# Fitting an antibody to a Bacillaceae glutaredoxin

A methionine, with its flexible, hydrophobic side chain, sits in a loop just beyond a largely polar helix of this Bacillaceae glutaredoxin. Loop and helix formed the site for an antibody Fv.

Target sequence: MKNVKLYTQPACPPCEFVKNYFQMHEITYELLNIKENTAARNELINEHQSMSTPTIVIDGEVIIGFEKERIDELLEITS

Starting Fv: VH: EVKLVESGGGLVQPGGSLRLACATSGFTFSDYLMSWVRQPPGKALEWLGFILTESFGGTTEYSASVKGRFTISRDNSQSSLYLQMNTLRAEDSATYYCARGGKYPILTFDYWGQGTLVTVSA VL: DIVMTQSPSSLAVSAGEKVTMNCKSSQSLLGSDSGKNSLAWYQQKPGQSPKLLIYWASTRASGVPDRFTGSGSGTDFALTISSVQAEDLAVYYCKQAYIPLTFGGGTKLEIK

Predicted complex (target, then binder):
């Protein structure tokens, strides 16, 4: 099972697209709202060196934005 | 050449307000996290807060010592960072520096201005 | 908040000597995902703004002489200057990068 984190914030249409994509493909993930969660904000900036949402982390691999080919490869999505 | 230049410091009475500015040049200002750090005379550095980029909604974070009294803002069209200081106290007397966040890692301050002195005195 | 404690508060040495100053954090600075310590060292010469020396505990910033070495992990960190020079007269600050960011109290280095 892959360890998937999705960092989001309110009023983020690309974030909603990723949520729907993960739901469509039945991906289990941890949803981290950086507006509401200071620990998540610290992780995004310090651990992953990102100042952007959505940011997706799959088994430690950081993906900034919706990079479909890379995400599909790491999650083994075959459509 | 990266430059950061603070201005707006001066003498102010307790309870007063002051607005500091940091004019920047030599880099794409809108791409960088910006921060304010102060140093009372003869004392250690104290981080005050930072402001994130537009892609992060311009979100700010503050130290507990200034939260609710100080407001950080930026104007990307003028490549400038601001600090609005309200309800000033004697312990706010310090040199105020603006600092640029790095690219990798982000929360290191790779360039600093020369500082502007704020004195809060009755 | 993470408390950063530096020691000693001041020291004086002769040019050419080796010095080590210490920085201790109240919580681990080692990132569980990144494997990096969120610890930086800054140099502030008299009358000047701070200058970044070291980040991630042990990585020298661009243009910093190799006589400056950062070490340590977790809660215990050190800055070593292998052969002190006259221009190294400064106060040295460590800083941790978890929000809210905090600096240590500084170590003042004087050259005899």
């Amino acid at each position: 099972m892959k360890n998937v984190k999705l960092y989001t914030q309110p009023a983020c249409p690309p974030c909603e697209f990723v949520k729907n994509y993960f739901q469509m493909h039945e991906i289990t993930y941890e949803l981290l709202n950086i507006k509401e969660n200071t620990a998540a904000r610290n992780e995004l900036i310090n651990e992953h060196q990102s100042m952007s949402t959505p940011t997706i982390v799959i088994d430690g691999e950081v993906i900034i934005g919706f990079e479909k080919e890379r995400i599909d490869e790491l999650l083994e999505i075959t459509s | 050449e990266v430059k950061l230049v603070e201005s707006g410091g001066g003498l102010v009475q307790p309870g007063g307000s002051l607005r500091l500015a940091c004019a920047t040049s030599g880099f794409t200002f809108s791409d960088y996290l910006m921060s304010w750090v102060r140093q009372p005379p003869g004392k250690a550095l104290e981080w005050l807060g930072f402001i994130l980029t537009e892609s992060f909604g311009g979100t700010t974070e503050y130290s507990a010592s200034v939260k609710g009294r100080f407001t950080i803002s930026r104007d990307n069209s003028q490549s400038s960072l601001y600090l609005q200081m309200n309800t000033l106290r004697a312990e706010d007397s310090a040199t105020y520096y603006c600092a640029r966040g790095g690219k990798y890692p982000i929360l290191t301050f790779d360039y600093w201005g020369q500082g502007t002195l704020v004195t809060v005195s009755a | 908040d993470i408390v950063m404690t530096q020691s000693p508060s001041s020291l004086a040495v002769s040019a050419g000597e080796k010095v080590t100053m210490n920085c201790k954090s109240s919580q681990s600075l080692l990132g569980s995902d990144s494997g990096k310590n969120s610890l930086a060292w800054y140099q502030q010469k008299p009358g000047q703004s701070p200058k970044l020396l070291i980040y991630w505990a042990s990585t020298r910033a661009s243009g910093v002489p190799d006589r400056f070495t950062g070490s340590g992990s977790g809660t215990d960190f050190a800055l070593t200057i292998s052969s002190v020079q006259a221009e190294d007269l400064a106060v040295y600050y460590c800083k941790q990068a978890y929000i809210p960011l905090t600096f240590g109290g500084g170590t003042k280095l004087e050259i005899k």

The structures were modeled rather than measured, so every effect on binding described here is a prediction. Numbering runs sequentially along each chain. Antibody residues are labeled heavy or light, and unlabeled residues belong to the target.

Initially, the heavy chain packed around I45 and M51, and heavy E61 formed a salt bridge with R41. The light chain faced N42, N46 and E47 on the helix. Each mutant was built from the running best and compared with it.

## Heavy L33F

Heavy L33F, in CDR-H1, left predicted affinity essentially unchanged. The leucine had packed against M51, and the larger phenylalanine reached I45 as well, but heavy T53 lost its hold on M51. The ring seemed to redistribute packing without improving it, and the starting design was retained.

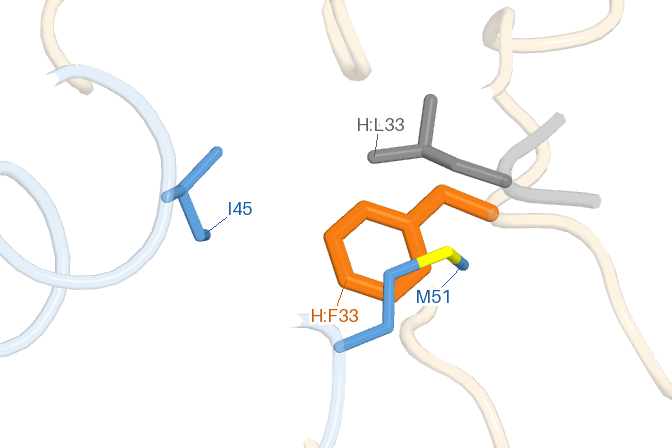
Heavy L33F beside target I45 and M51, with the old side chain gray, the new one orange and target residues blue. Dashes in these pictures mark polar contacts in a single prediction; the text counts only contacts that most of the models share.

## Heavy L33Y and light Y98D

Combining heavy L33Y with light Y98D caused a large predicted loss. Heavy L33 had rested on M51, while light Y98, in CDR-L3, had packed against N42 and N46 and hydrogen-bonded to E47. The mutant could not be placed reliably on the target. Aspartate might be repelled by E47, but neither mutation was tested alone.

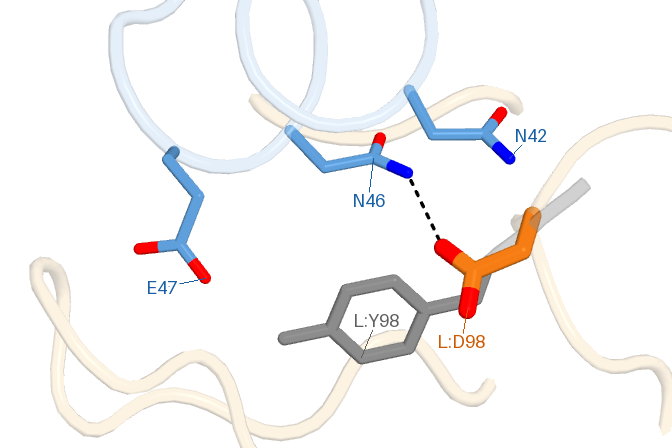
Light Y98D with target N42, N46 and E47.

## Heavy D31F and light G31H

Predicted affinity fell with heavy D31F and light G31H together. Heavy D31 had only grazed M51, and phenylalanine found no stable partner. In CDR-L1, histidine turned the glycine's marginal contact with E47 into packing and a hydrogen bond. However, light S34 lost its backbone hydrogen bond to E47, and heavy S55 its bond to the M51 backbone.

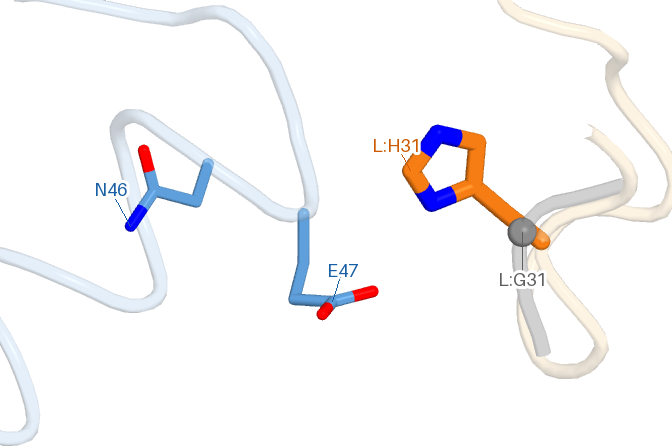
Light G31H with target N46 and E47, the old binder overlaid on the new pose.

## Light G31H

On its own, light G31H also lowered predicted affinity. Histidine again packed against E47 and bonded to it, but light S34 lost its hydrogen bonding to that residue and light D33 its salt bridge with K5. Replacing the flexible glycine probably disturbed the loop, costing more than the new contact supplied.

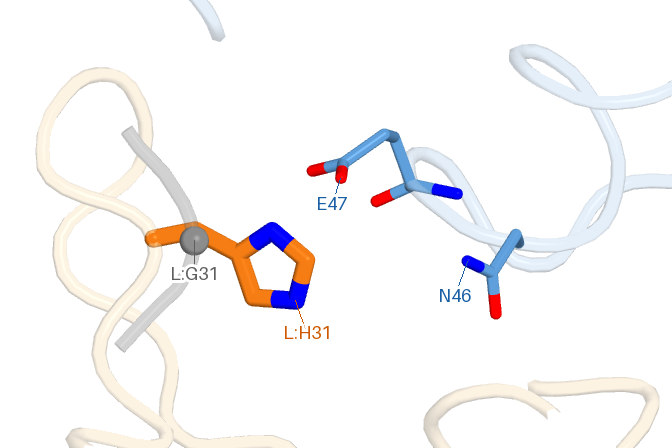
Light G31H alone near target N46 and E47, with the old binder superimposed on the new pose.

## Light I99T

Light I99T, in CDR-L3, produced a predicted gain and became the running best. Isoleucine had packed against N42 and bonded to it through the backbone. Threonine kept the packing and offered a side-chain hydrogen bond, which plausibly suited the asparagine's polar amide better. Heavy L52 also gained packing on R41, and heavy L107 on N46, although light Y98 drew away from N42.

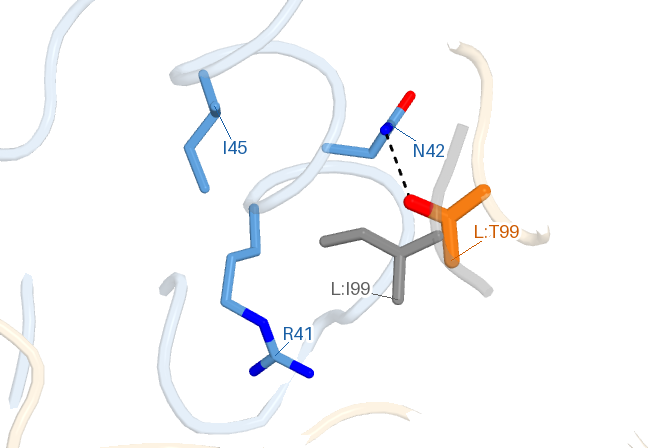
Light I99T with target R41, N42 and I45.

## Light Y98R

With light Y98R, predicted affinity fell. Tyrosine had hydrogen-bonded to E47, whereas arginine hardly reached it despite their opposite charges. Heavy L52 also lost contact with R41 and I45, suggesting that the tyrosine helped seat the wider interface.

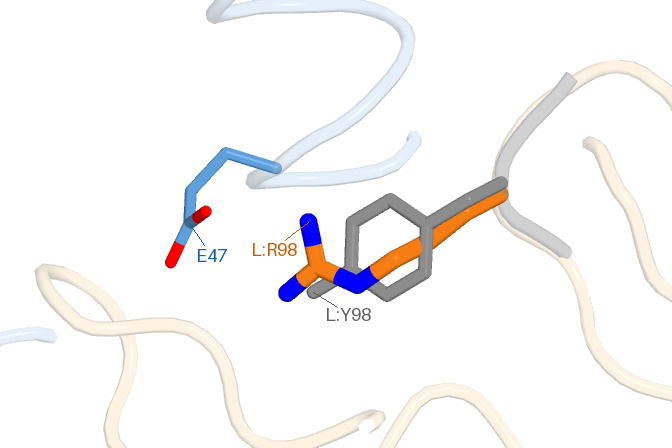
Light Y98R and target E47, with the old binder overlaid on the new pose.

## Heavy T53S and light T99Y

Heavy T53S, in CDR-H2, paired with light T99Y gave a predicted loss. Serine still packed against M51, as threonine had. The bulky light Y99 abandoned N42 for packing and a backbone hydrogen bond with N46, while heavy S55 lost its bonds to Q9 and M51. Either mutation could have been responsible.

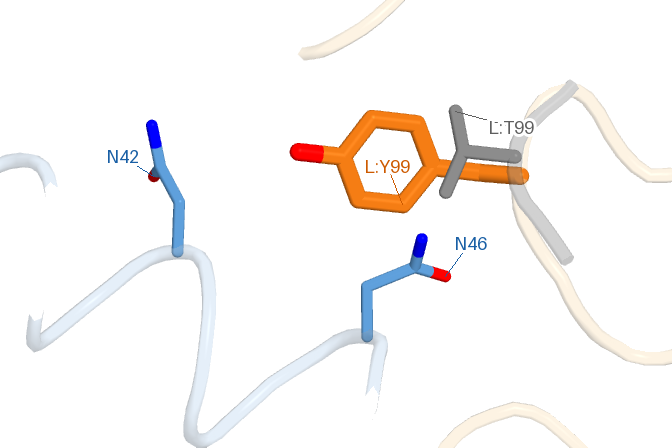
Light T99Y with target N42 and N46, the old binder superimposed on the new pose.

## Heavy F56L

Predicted affinity rose with heavy F56L, which was carried forward alongside light I99T. This CDR-H2 phenylalanine had packed among I34, L44, I45, M51 and S52, and leucine kept all but I34. The contacts alone did not explain the gain, though a branched aliphatic side chain may have fitted this hydrophobic patch more comfortably than a rigid ring.

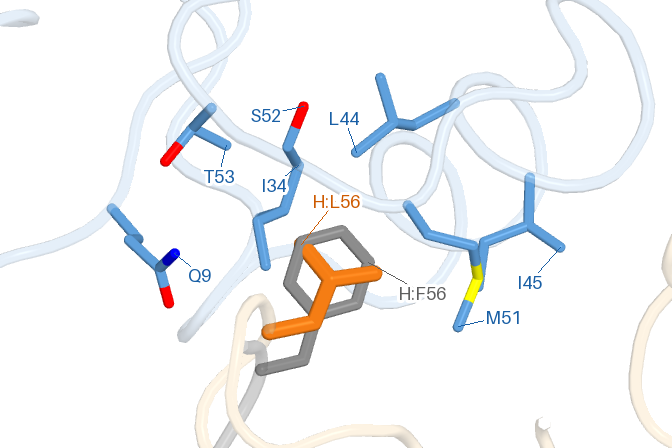
Heavy F56L among target Q9, I34, L44, I45, M51, S52 and T53.

## Light Y98R with heavy L56 in place

In the updated running best, light Y98R brought a large predicted loss. This time arginine replaced the tyrosine's hydrogen bond with a salt bridge to E47. Yet the antibody shifted on the target, separating heavy L52 from R41 and breaking the bonds from heavy S55 to Q9 and M51. A favorable charge pair apparently could not offset the altered fit.

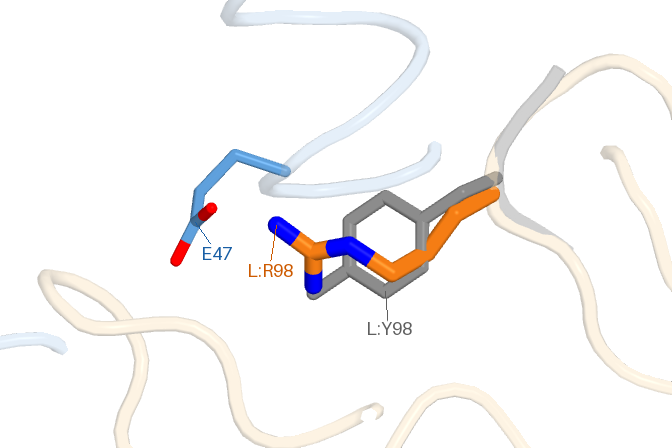
Light Y98R beside target E47, with the old binder laid over the new pose.

## Light Y98L

Light Y98L lowered predicted affinity sharply. Leucine had no hydroxyl to bond with E47 and merely brushed N46. The pose moved again, and heavy L56 lost its packing on L44. Together, the substitutions suggested that tyrosine's shape and polar tip suited this position better than charge or hydrophobicity alone.

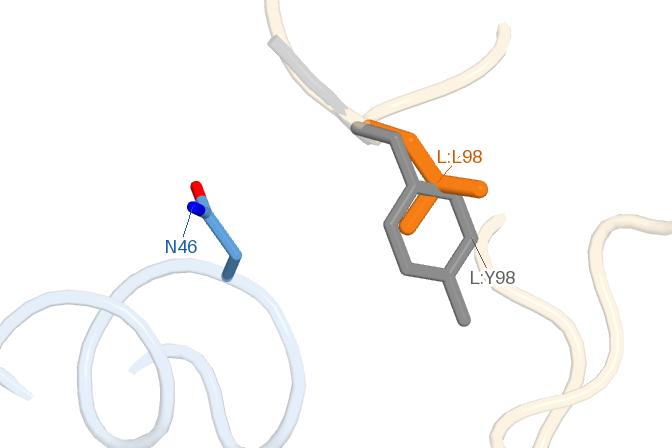
Light Y98L and target N46, with the old binder overlaid on the new pose.

## Light A97M

A predicted loss followed light A97M in CDR-L3. The alanine's backbone had hydrogen-bonded to N42 and N46, whereas methionine packed and made a backbone bond at Q49 instead. Heavy L56 also left L44. A small side chain probably allowed this stretch of backbone to lie close to the helix.

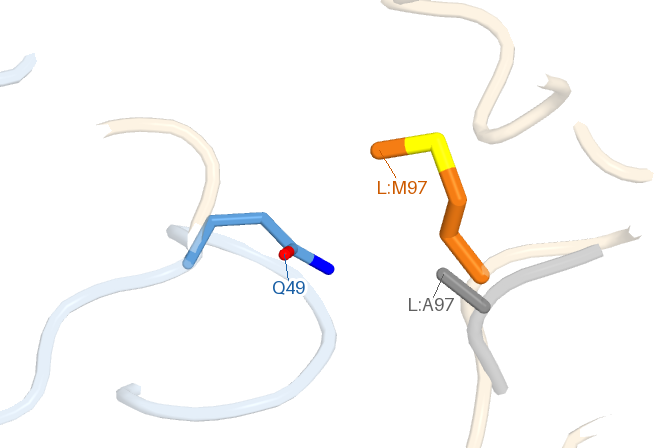
Light A97M and target Q49, with the old binder superimposed on the new pose.

## Heavy T53H

Predicted affinity dropped steeply with heavy T53H. Histidine preserved the threonine's packing on M51 and added a hydrogen bond to its backbone. Meanwhile, heavy S55 lost its own bond to that backbone and its bond to Q9. The larger ring may have displaced a well-placed neighbor.

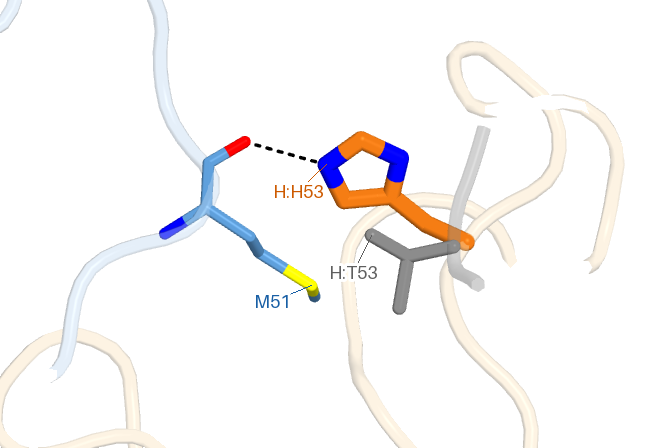
Heavy T53H against target M51.

## Heavy L52V and light S32Y

Heavy L52V with light S32Y raised predicted affinity, and both entered the running best. In CDR-H2, the shorter valine largely relinquished the leucine's packing on R41 and I45, while heavy T59 and the heavy T60 backbone gained hydrogen bonds to R41, and heavy L33 packed against I45.

In CDR-L1, serine had scarcely touched E47. Tyrosine packed against E43 and E47, hydrogen-bonded to K5 and E43, and made a backbone bond to E47, although light D33 lost its salt bridge with K5. A hydroxyl-tipped ring seemed well suited to these long, charged side chains, but the gain could be credited only to the pair.

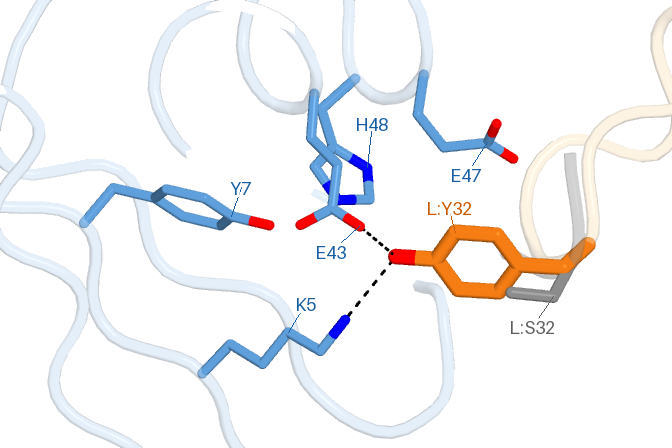
Light S32Y with target K5, Y7, E43, E47 and H48.

## Heavy T53D

Heavy T53D led to a large predicted loss. Like threonine, aspartate packed on M51, but it placed a charge against a nonpolar side chain, which was probably costly. The hydrogen bonds from heavy T59 and heavy T60 to R41 disappeared, as did the packing of heavy L33 on I45.

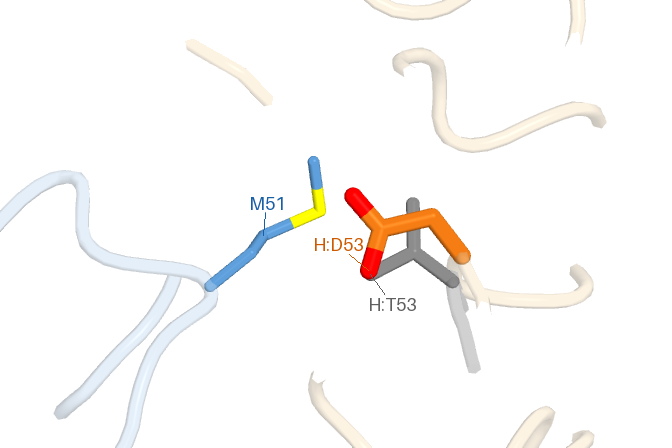
Heavy T53D beside target M51.

## Heavy L56T and light Y32L

Together, heavy L56T and light Y32L cut predicted affinity substantially. Threonine kept I45 and M51 and bonded to the M51 backbone, but lost the leucine's contacts with I34 and S52. Light L32 forfeited the tyrosine's hydrogen bonds and only skimmed E47. Contacts thinned at both sites, so their separate costs remained unknown.

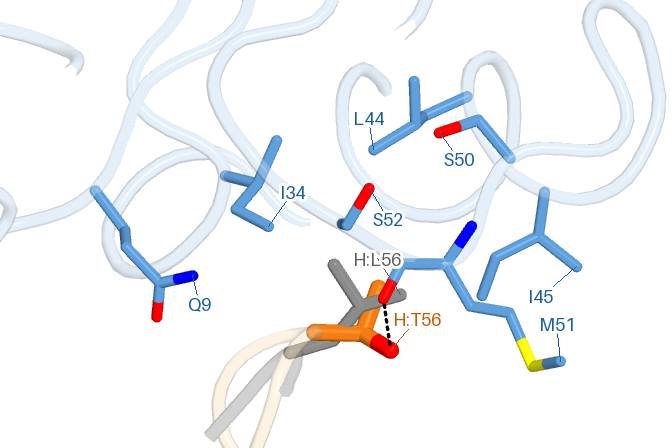
Heavy L56T among target Q9, I34, L44, I45, S50, M51 and S52.

## Heavy L56P

The predicted loss from heavy L56P was large. Leucine had packed against I34, I45, M51 and S52, whereas proline made no lasting contact. Neighboring heavy S55 also lost its bonds to Q9 and M51, suggesting that proline's constrained backbone reshaped the loop.

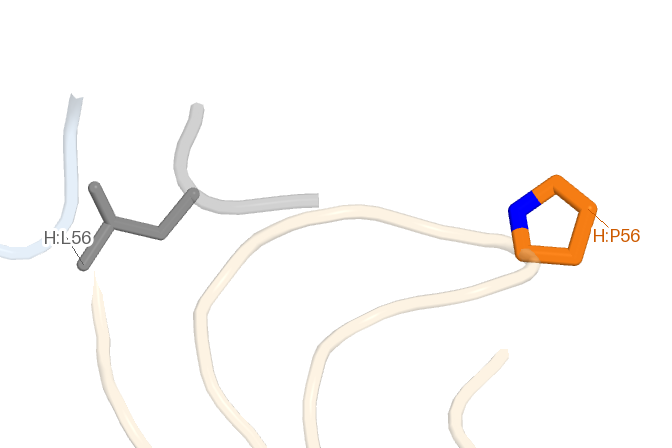
Heavy L56P, with the old binder overlaid on the new pose and no target residue near enough to draw.

## Light T99M

With light T99M, predicted affinity fell steeply. Methionine lost the threonine's packing and hydrogen bond at N42 and made only glancing contact with N46. Heavy E61 lost its bond to N42 too. As with tyrosine here, a long side chain appeared unable to settle against that asparagine.

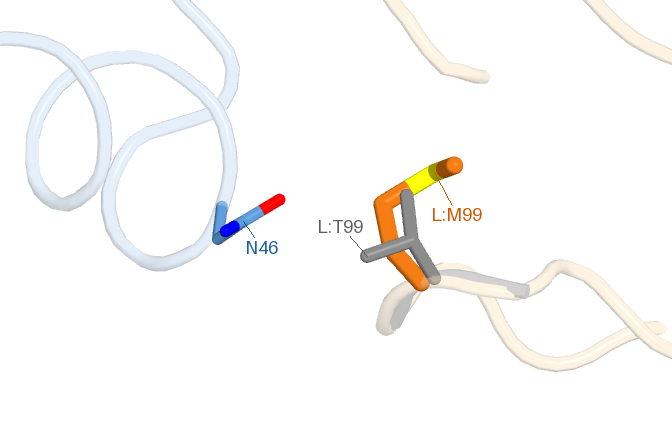
Light T99M and target N46, with the old binder laid over the new pose.

## Heavy L33N and heavy T59V

Heavy L33N and heavy T59V together gave a large predicted loss. Asparagine gave up the leucine's packing on I45 and barely met M51. In CDR-H2, valine packed against K35 and R41 but lacked the hydroxyl with which threonine had bonded to R41. Each mutation plausibly mismatched the polarity of its surroundings, though neither was isolated.

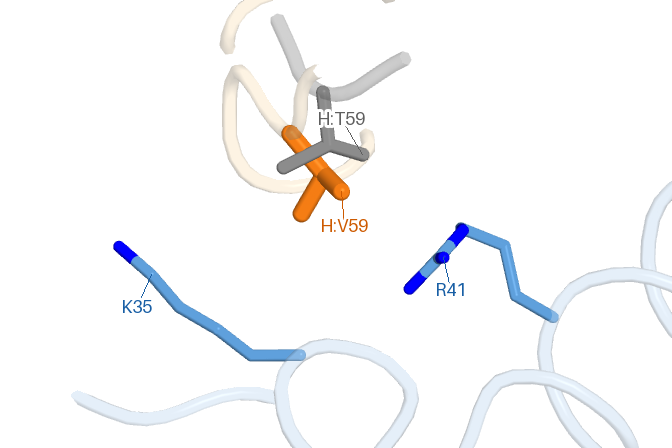
Heavy T59V with target K35 and R41.

## The resulting design

The best design overall carried heavy L52V, heavy F56L, light S32Y and light I99T. Its predicted affinity was far above that of the starting Fv, and its interface was modeled with confidence.

Final Fv: VH: EVKLVESGGGLVQPGGSLRLACATSGFTFSDYLMSWVRQPPGKALEWLGFIVTESLGGTTEYSASVKGRFTISRDNSQSSLYLQMNTLRAEDSATYYCARGGKYPILTFDYWGQGTLVTVSA VL: DIVMTQSPSSLAVSAGEKVTMNCKSSQSLLGYDSGKNSLAWYQQKPGQSPKLLIYWASTRASGVPDRFTGSGSGTDFALTISSVQAEDLAVYYCKQAYTPLTFGGGTKLEIK

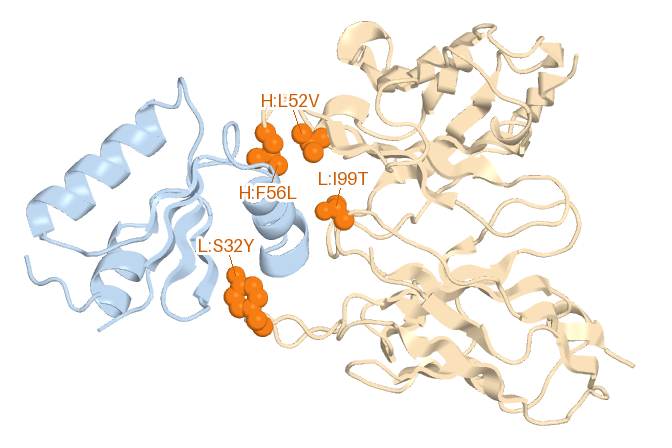
The final complex, with the target pale blue, the binder pale orange and side chains that differ from the start as orange spheres.

## What the target wants from a binder

Around I45 and M51, the predictions favored hydrophobic packing: leucine at heavy 56, leucine or phenylalanine at heavy 33, and a small, neutral threonine at heavy 53. Heavy I106 and heavy L107, never varied, completed this patch.

Along the helix, they favored well-placed hydroxyls: threonine at light 99 for N42 and tyrosine at light 98 near E47, although the latter was not among the final model's main contacts. Tyrosine at light 32 engaged K5, E43 and E47, with its benefit seen only alongside valine at heavy 52. Heavy T59, heavy T60 and heavy E61 supplied polar partners for R41.

The predictions disfavored added bulk at light 31, 97 and 99, arginine or leucine at light 98, histidine or aspartate at heavy 53, and proline at heavy 56. A new hydrogen bond or salt bridge often accompanied a predicted loss when it came at the expense of established ones, especially those of heavy S55 and light S34.